Researcher: The target is phospholipid scramblase from Hexamita inflata, possibly just one domain of it.

Target sequence: MMVQKFYMQEKVFGFQNEFFIKNELGQDCFVVFSKLFSLAQKHSLLNCQRQELLSVENKLFSWLPTFYVKQNEQLLLTIKQECTCMSQELTITGTKNWKVLGDYFAHDFQIFENGQVVARISKAWFSWGDSFLIEVYYAQPEYVIAVVMAIHRIIEQQRRNSSNSMM

Starting antibody Fv: VH: QVQLVQSGAEVKKPGASVKLSCKASGYTFTDYYINWVRQAPGQGLEWIGRINPNDGETSYAQKFQGRATLTADESTSTAYMELSSLRSEDTAVYFCARQDFLSKYLVIAYWGQGTLVTVSS VL: DIQMTQSPSSLSASVGDRVTITCRASQSVVDYLNWYQQKPGKAPKLLIYAASKLQSGVPSRFSGSGSGTDFTLTISSLQPEDFATYYCQQNFRLPYTFGQGTKVEIK

The two are predicted to dock like this:
Amino acid sequence: MMVQKFYMQEKVFGFQNEFFIKNELGQDCFVVFSKLFSLAQKHSLLNCQRQELLSVENKLFSWLPTFYVKQNEQLLLTIKQECTCMSQELTITGTKNWKVLGDYFAHDFQIFENGQVVARISKAWFSWGDSFLIEVYYAQPEYVIAVVMAIHRIIEQQRRNSSNSMM
Amino acid sequence: QVQLVQSGAEVKKPGASVKLSCKASGYTFTDYYINWVRQAPGQGLEWIGRINPNDGETSYAQKFQGRATLTADESTSTAYMELSSLRSEDTAVYFCARQDFLSKYLVIAYWGQGTLVTVSS
Amino acid sequence: DIQMTQSPSSLSASVGDRVTITCRASQSVVDYLNWYQQKPGKAPKLLIYAASKLQSGVPSRFSGSGSGTDFTLTISSLQPEDFATYYCQQNFRLPYTFGQGTKVEIK
Repeated sequence: MMVQKFYMQEKVFGFQNEFFIKNELGQDCFVVFSKLFSLAQKHSLLNCQRQELLSVENKLFSWLPTFYVKQNEQLLLTIKQECTCMSQELTITGTKNWKVLGDYFAHDFQIFENGQVVARISKAWFSWGDSFLIEVYYAQPEYVIAVVMAIHRIIEQQRRNSSNSMM
Repeated sequence: QVQLVQSGAEVKKPGASVKLSCKASGYTFTDYYINWVRQAPGQGLEWIGRINPNDGETSYAQKFQGRATLTADESTSTAYMELSSLRSEDTAVYFCARQDFLSKYLVIAYWGQGTLVTVSS
Repeated sequence: DIQMTQSPSSLSASVGDRVTITCRASQSVVDYLNWYQQKPGKAPKLLIYAASKLQSGVPSRFSGSGSGTDFTLTISSLQPEDFATYYCQQNFRLPYTFGQGTKVEIK
């Protein structure tokens, strides 16, 4: 079994439409690209040749955060946040049936398939600023990264909501 | 005060079946896996299988596939293990143990007291 | 299946001794490695989980280290109640598997 490690920078300086996901050697492995005309806040995951592997977009007008993962407009995964009270659980259905448990804000969670861990996400500080360390044990990395992209968007939305509430 | 209380000792003849019980208390039965582990006299621990009491999903070690059957009854908070076609080498203490799936470490910390099954001709 | 091999299979030690038990997995289990203590006629008792995390209520003289395939349980100063058999166990992949055990005896 081979462990693949990726680093995804949590915060991007300024208004950047793309950012890179690197391996432990610092080589770019994936690019995340935000499209300007994205009503559903579509983000594309590209390989290094800028070919789209999949996209992640919000479900419009959802009661709980819900994301659709697509390839060539074909729905592959639905990522749904469970329960709004303190719950830190996502359910993934479709081509994969996964559950995410942990603490998204602490960058400390795991992805499970049938009660067996397939990936772990933790906090990394070895680069400029905070990063997600993504350890993939038994899964296609692009699907794991799509889940992390969805979690990042949940974190960002909660930060905006908390900032507004403190007013 | 999580507790797993197992049924009493059994004496069986070769070829018979045995059905062991494990009654859980002190927690929400359907939120945790139940594992079954056995230990022959003077020997180490051997994992038999696991059941998810919420949906009945089971997994077995290959050695026990086809001979062991794990079930769970939500209404009584009781897990069961049935082992068929008993042989003398099935003589062992059989344990049930609760697995915490709600934590990321999948910890198995709570064990029943064990049930001795003796298979003799 | 992931094979777990413990070393030694038995050892003799005196109260106050530092005891080290090793466990090797046939393939990486990352840090999904647990250590149990078992006394005759009793259920196994969890000491260490996630390779190095001390279970609640377990004395601090017990410690675990390692990751991947090579793991170590250490008892810094052996006490009379520590004479028992110790097992490593991986919970990374089904089927879960145990080491064959290490019996710690009075010298």

Modeller: All structures and outcomes here come from computation, and none from experiment.

Researcher: Numbering each chain sequentially, what happens with heavy-chain Tyr33→Phe and light-chain Tyr32→Thr?

Modeller: Predicted affinity decreases sharply, and the variant has no reliable placement on the target. In the starting design, our reference, light-chain Tyr32 in CDR-L1 hydrogen-bonds to target Gln110 and rests against Val117, while heavy-chain Tyr33 in CDR-H1 only grazes target Gly115. Threonine may be too short to replace the light-chain ring, but the two mutations cannot be judged separately.

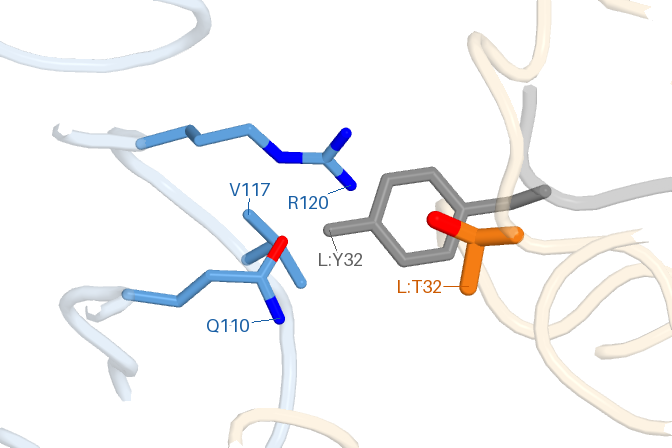
Light-chain Tyr32→Thr near target Gln110, Val117 and Arg120, with the old side chain gray, the new one orange and the target's residues blue. Throughout, dashed lines are the polar contacts of just the one model drawn; the description keeps to bonds found in a majority of the models.

Researcher: What about light-chain Tyr32→Ile alone?

Modeller: It decreases predicted affinity. Isoleucine keeps the contact with target Val117 but loses the hydrogen bond to Gln110. It is hydrophobic, yet shorter and branched, so it probably covers this patch of strand less well than a flat ring.

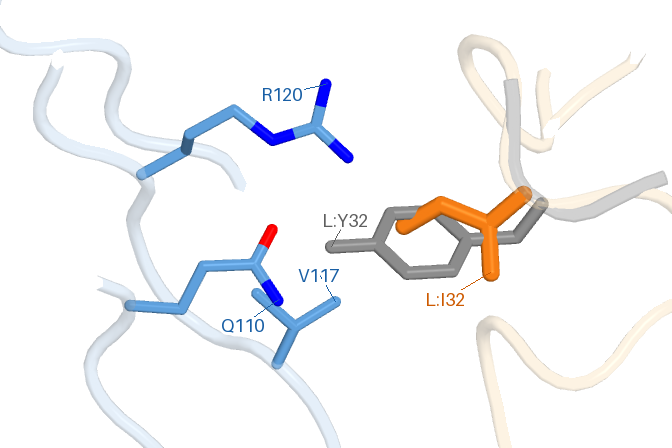
Light-chain Tyr32→Ile with target Gln110, Val117 and Arg120.

Researcher: How do heavy-chain Leu102→Ile and light-chain Gln27→Ile fare?

Modeller: Predicted affinity decreases. In CDR-H3, Leu102 brushes target Leu101, whereas isoleucine makes no lasting contact. Light-chain position 27, in CDR-L1, has none with either side chain. Elsewhere, heavy-chain Tyr105 gains a hydrogen bond to target Arg120, and light-chain Tyr32 settles against target Gln110, so the contacts do not explain the decline.

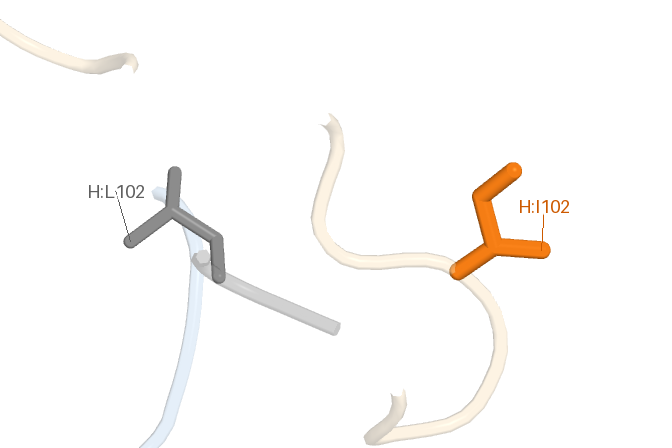
Heavy-chain Leu102→Ile, with the old binder laid onto the new pose and no target residue close enough to draw.

Researcher: And heavy-chain Tyr32→Asp with light-chain Tyr32→Phe?

Modeller: Predicted affinity increases, and this variant becomes the reference. Light-chain Phe32 gives up the hydrogen bond to target Gln110 but keeps Val117 and now lies against Arg120. Together with the isoleucine result, that suggests the aromatic ring matters more than the hydroxyl. Heavy-chain position 32, in CDR-H1, has no stable target contact before or after, although it could act indirectly. Both mutations carry forward, and neither can take sole credit.

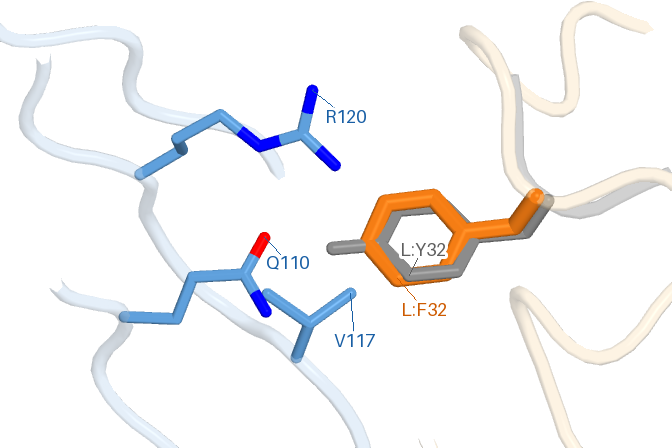
Light-chain Tyr32→Phe with target Gln110, Val117 and Arg120.

Researcher: What comes of heavy-chain Phe101→Ile and light-chain Leu94→Ser?

Modeller: The pair decreases predicted affinity. Phe101 in CDR-H3 sits against target Leu101 and Phe112, a hydrophobic patch on the strands, while isoleucine only skims Leu101. In CDR-L3, Ser94 retains leucine's backbone hydrogen bond and packing with target Gln116. Other contacts rearrange, including the loss of heavy-chain Arg50's hydrogen bond to the target Gly115 backbone. The missing ring is a plausible cause, though it is not isolated.

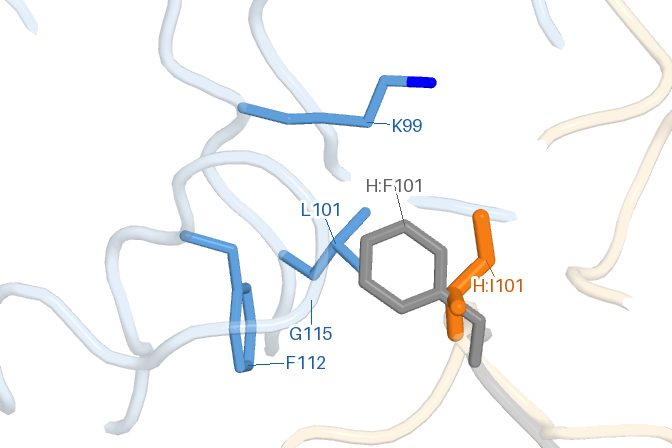
Heavy-chain Phe101→Ile with target Lys99, Leu101, Phe112 and Gly115.

Researcher: What does light-chain Arg93→Asn do?

Modeller: It brings a large decrease in predicted affinity. Arg93 in CDR-L3 lies along target Gln116 and Tyr138 and hydrogen-bonds to the Val117 backbone. Asparagine forms hydrogen bonds to Gln116 and Tyr138 instead, but the packing and the Val117 bond disappear, and neighboring light-chain Leu94 loses its hold on Gln116. Arginine's long chain and polar tip seem to secure this loop in a way a short amide cannot.

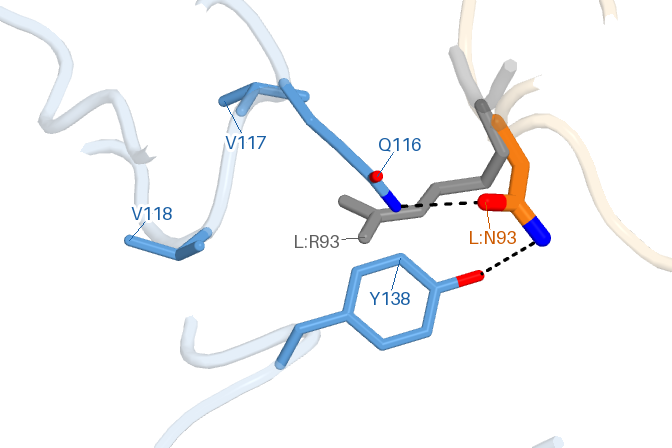
Light-chain Arg93→Asn with target Gln116, Val117, Val118 and Tyr138.

Researcher: How about heavy-chain Lys104→His and Tyr105→Lys?

Modeller: With these, predicted affinity increases, and both enter the reference. In CDR-H3, Lys104 forms a salt bridge with target Asp108, packs against Asp108 and Gln110, and hydrogen-bonds to Gln110 through its backbone. Histidine keeps that packing and backbone bond, extends over target Leu101, Gly102, Phe109 and Phe112, and hydrogen-bonds to both the side chain and backbone of Asp108. Lys105 takes over the salt bridge, where tyrosine had no persistent contact. Light-chain Phe32 also reaches target Tyr137.

The pair appears to divide the work, with a polar ring fitting the strands and a flexible cation meeting the acid, but their individual contributions are unknown.

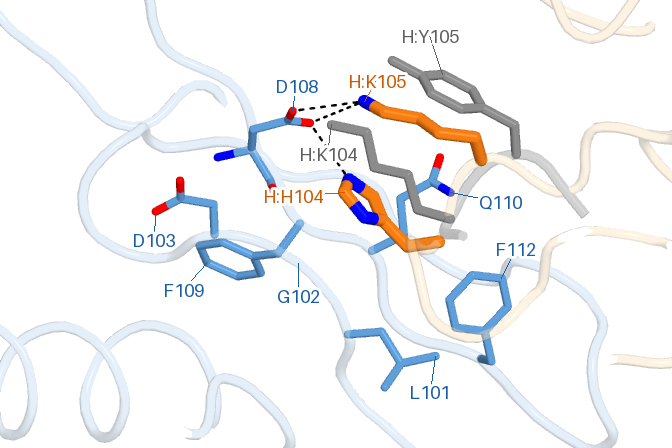
Heavy-chain Lys104→His and Tyr105→Lys with target Leu101, Gly102, Asp103, Asp108, Phe109, Gln110 and Phe112.

Researcher: And light-chain Leu94→Val?

Modeller: Predicted affinity increases, so valine joins the reference. Like leucine, it packs against target Gln116 and hydrogen-bonds to it through the backbone. The contacts therefore offer no explanation, though a compact, beta-branched side chain might steady CDR-L3.

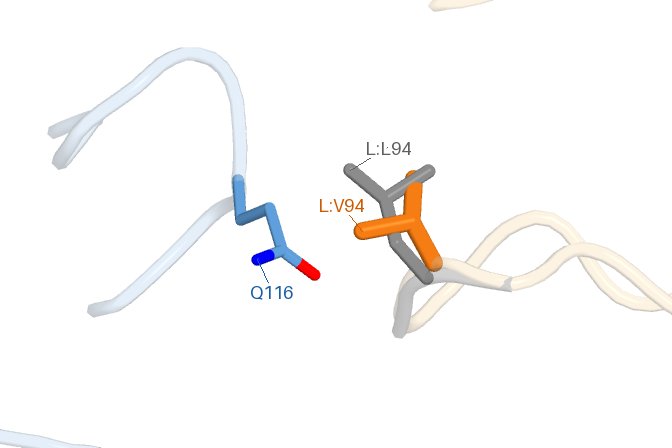
Light-chain Leu94→Val with target Gln116.

Researcher: What is the effect of heavy-chain Arg50→Phe with Asn54→Ser?

Modeller: There is a decrease in predicted affinity. Both lie in CDR-H2, where position 54 makes no sustained target contact either way. Arg50 donates a hydrogen bond to the backbone of target Gly115, while phenylalanine can only lean on Asn114 and Gly115. Light-chain Tyr96 picks up a bond to that backbone, but heavy-chain Phe101 loses target Phe112 and Gly115, and heavy-chain His104 loses Phe109. Heavy-chain Lys105 also approaches the like charge of target Arg120. Replacing arginine may unsettle the neighboring CDR-H3, although the serine could contribute.

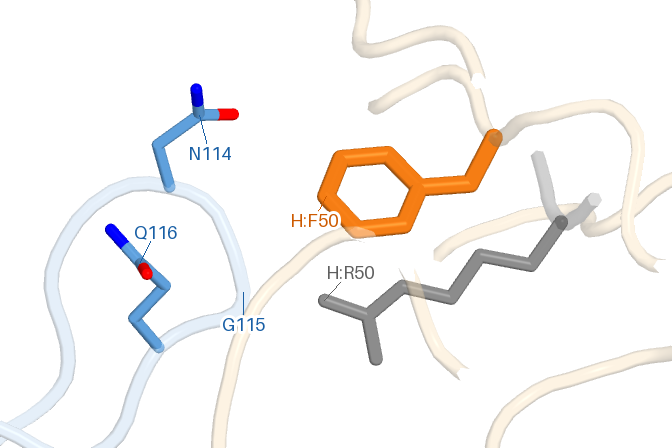
Heavy-chain Arg50→Phe with target Asn114, Gly115 and Gln116.

Researcher: What about heavy-chain Tyr33→Asn and light-chain Val30→Trp?

Modeller: Predicted affinity decreases steeply. Tyr33 rests on target Gly115 in the reference, and asparagine loses that contact. In CDR-L1, Trp30 keeps valine's contact with target Tyr137 and spreads onto Met1, Met2 and Val3. Meanwhile light-chain Phe92 loses target Met1, heavy-chain Phe101 loses Gly115, and heavy-chain His104 loses Leu101. Tryptophan may displace its neighbor, or the missing tyrosine may loosen the heavy-chain side. Either way, the added surface does not compensate.

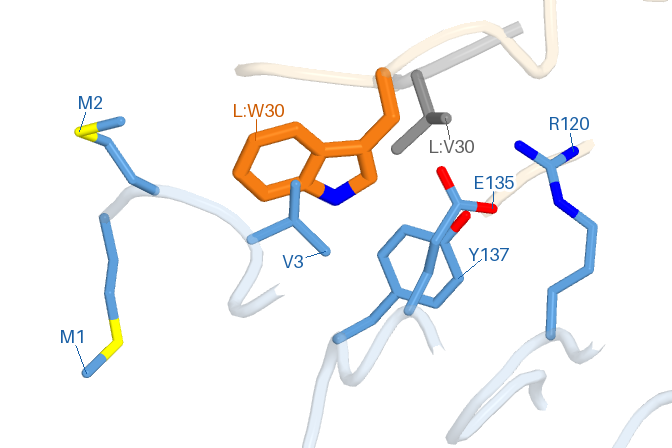
Light-chain Val30→Trp with target Met1, Met2, Val3, Arg120, Glu135 and Tyr137.

Researcher: How does heavy-chain Pro53→Leu turn out?

Modeller: The decrease in predicted affinity is large. Neither residue makes steady contact with the target, yet heavy-chain His104 loses a hydrogen bond to target Asp108 and its packing with Phe112. Heavy-chain Asp31 gains a salt bridge to target Lys99, and heavy-chain Leu106 meets Gly115. Proline restricts the backbone, so it probably holds CDR-H2 in a shape that supports the surrounding loops.

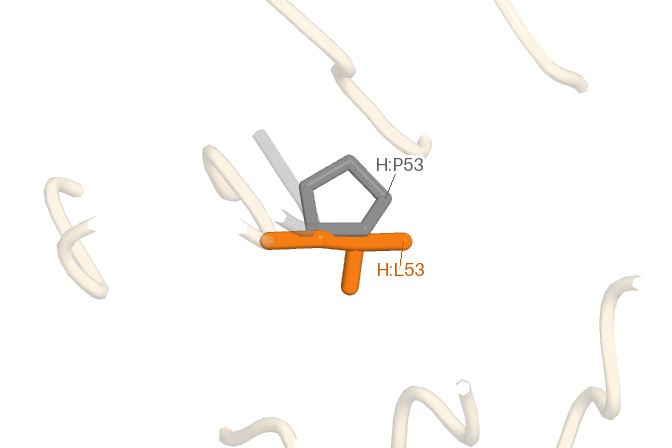
Heavy-chain Pro53→Leu, with no target residue close enough to draw.

Researcher: And heavy-chain Arg50→Glu?

Modeller: This decreases predicted affinity greatly, and the antibody shifts on the target. Glutamate cannot donate arginine's hydrogen bond to the target Gly115 backbone and hardly reaches that residue. Heavy-chain Tyr33 and Phe101 lose Gly115 too, and heavy-chain Glu57 leaves target Asn114. Salt bridges from heavy-chain Asp55 and Glu57 to target Lys99, plus a bond from light-chain Tyr96 to Gly115, do not make up for it. As with phenylalanine, the inference is that this target loop is best held by a long hydrogen-bond donor at position 50.

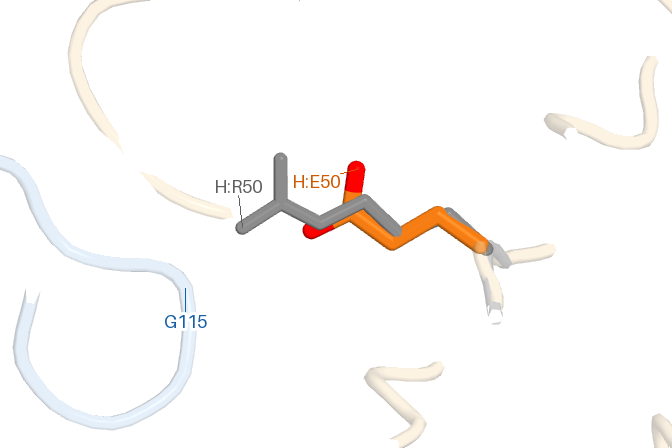
Heavy-chain Arg50→Glu near target Gly115, with the old binder laid onto the new pose.

Researcher: What happens with heavy-chain Leu102→Tyr?

Modeller: Predicted affinity is essentially unchanged, and the reference keeps leucine. Leucine lightly touches target Ser87 and Leu101, while tyrosine packs against Ser87. This position seems peripheral, with room for a ring but little reward for one.

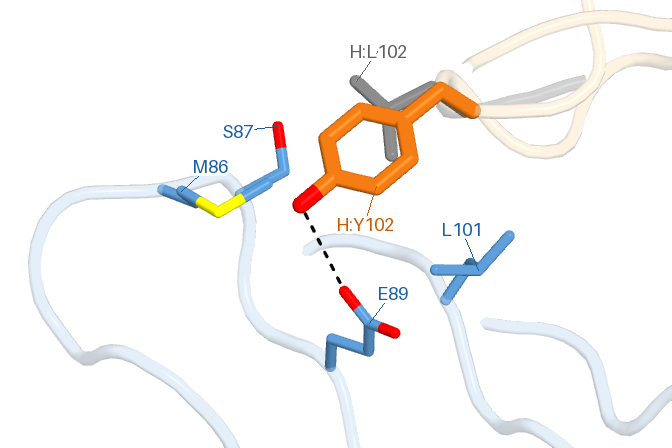
Heavy-chain Leu102→Tyr with target Met86, Ser87, Glu89 and Leu101.

Researcher: What about light-chain Phe32→Leu with Arg93→Leu?

Modeller: Predicted affinity decreases severely, and no dependable pose emerges. In the reference, Phe32 covers target Gln110 and Val117, while Arg93 lies against Gln116 and Tyr138 and bonds to the Val117 backbone. Leucine supplies neither a flat ring nor a polar tip. Their shares of the loss are unknown, but the result agrees with the earlier single mutations at both positions.

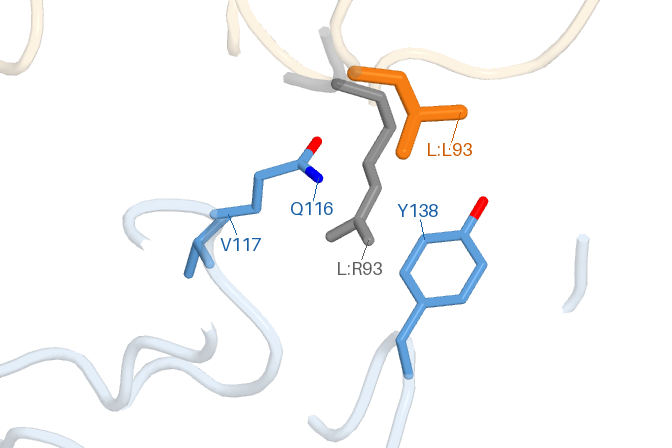
Light-chain Arg93→Leu near target Gln116, Val117 and Tyr138, with the variant laid onto the earlier design's pose.

Researcher: Which design is best overall?

Modeller: The one combining heavy-chain Tyr32→Asp, Lys104→His and Tyr105→Lys with light-chain Tyr32→Phe and Leu94→Val. Its predicted affinity is far above the start's, and its interface is modelled with confidence.

Final sequence: VH: QVQLVQSGAEVKKPGASVKLSCKASGYTFTDDYINWVRQAPGQGLEWIGRINPNDGETSYAQKFQGRATLTADESTSTAYMELSSLRSEDTAVYFCARQDFLSHKLVIAYWGQGTLVTVSS VL: DIQMTQSPSSLSASVGDRVTITCRASQSVVDFLNWYQQKPGKAPKLLIYAASKLQSGVPSRFSGSGSGTDFTLTISSLQPEDFATYYCQQNFRVPYTFGQGTKVEIK

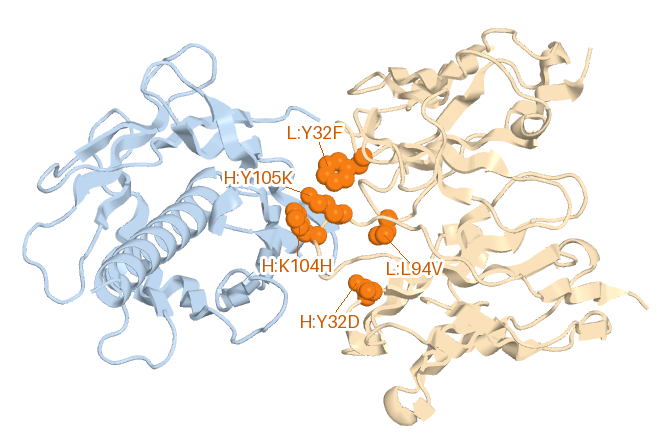
The whole final complex, with the target pale blue, the binder pale orange and side chains that differ from the start as orange spheres.

Researcher: What does this target want from a binder?

Modeller: On the heavy chain, the predictions favor an aromatic Phe101 against target Leu101 and Phe112, supported by Leu106, and a polar ring at 104 paired with a positive charge at 105 around target Asp108. They favor Arg50 bonding to the target Gly115 backbone, with Tyr33 alongside and Pro53 retained.

On the light chain, they favor a ring at 32 over target Gln110 and Val117, a long Arg93 reaching the Val117 backbone, and a compact Val94 at Gln116. Light-chain Asp31, paired with target Arg120, and Phe92, against Met1, Val117, Tyr137 and Tyr138, also carry the modelled interface, but no variant changes them.

The predictions argue against replacing either arginine, removing the heavy-chain proline, or trading the central rings for smaller side chains. Bulk at light-chain 30 is suspect, though seen only alongside another mutation. Extra contacts at the edge, such as salt bridges to target Lys99, are not expected to repay a disturbed center.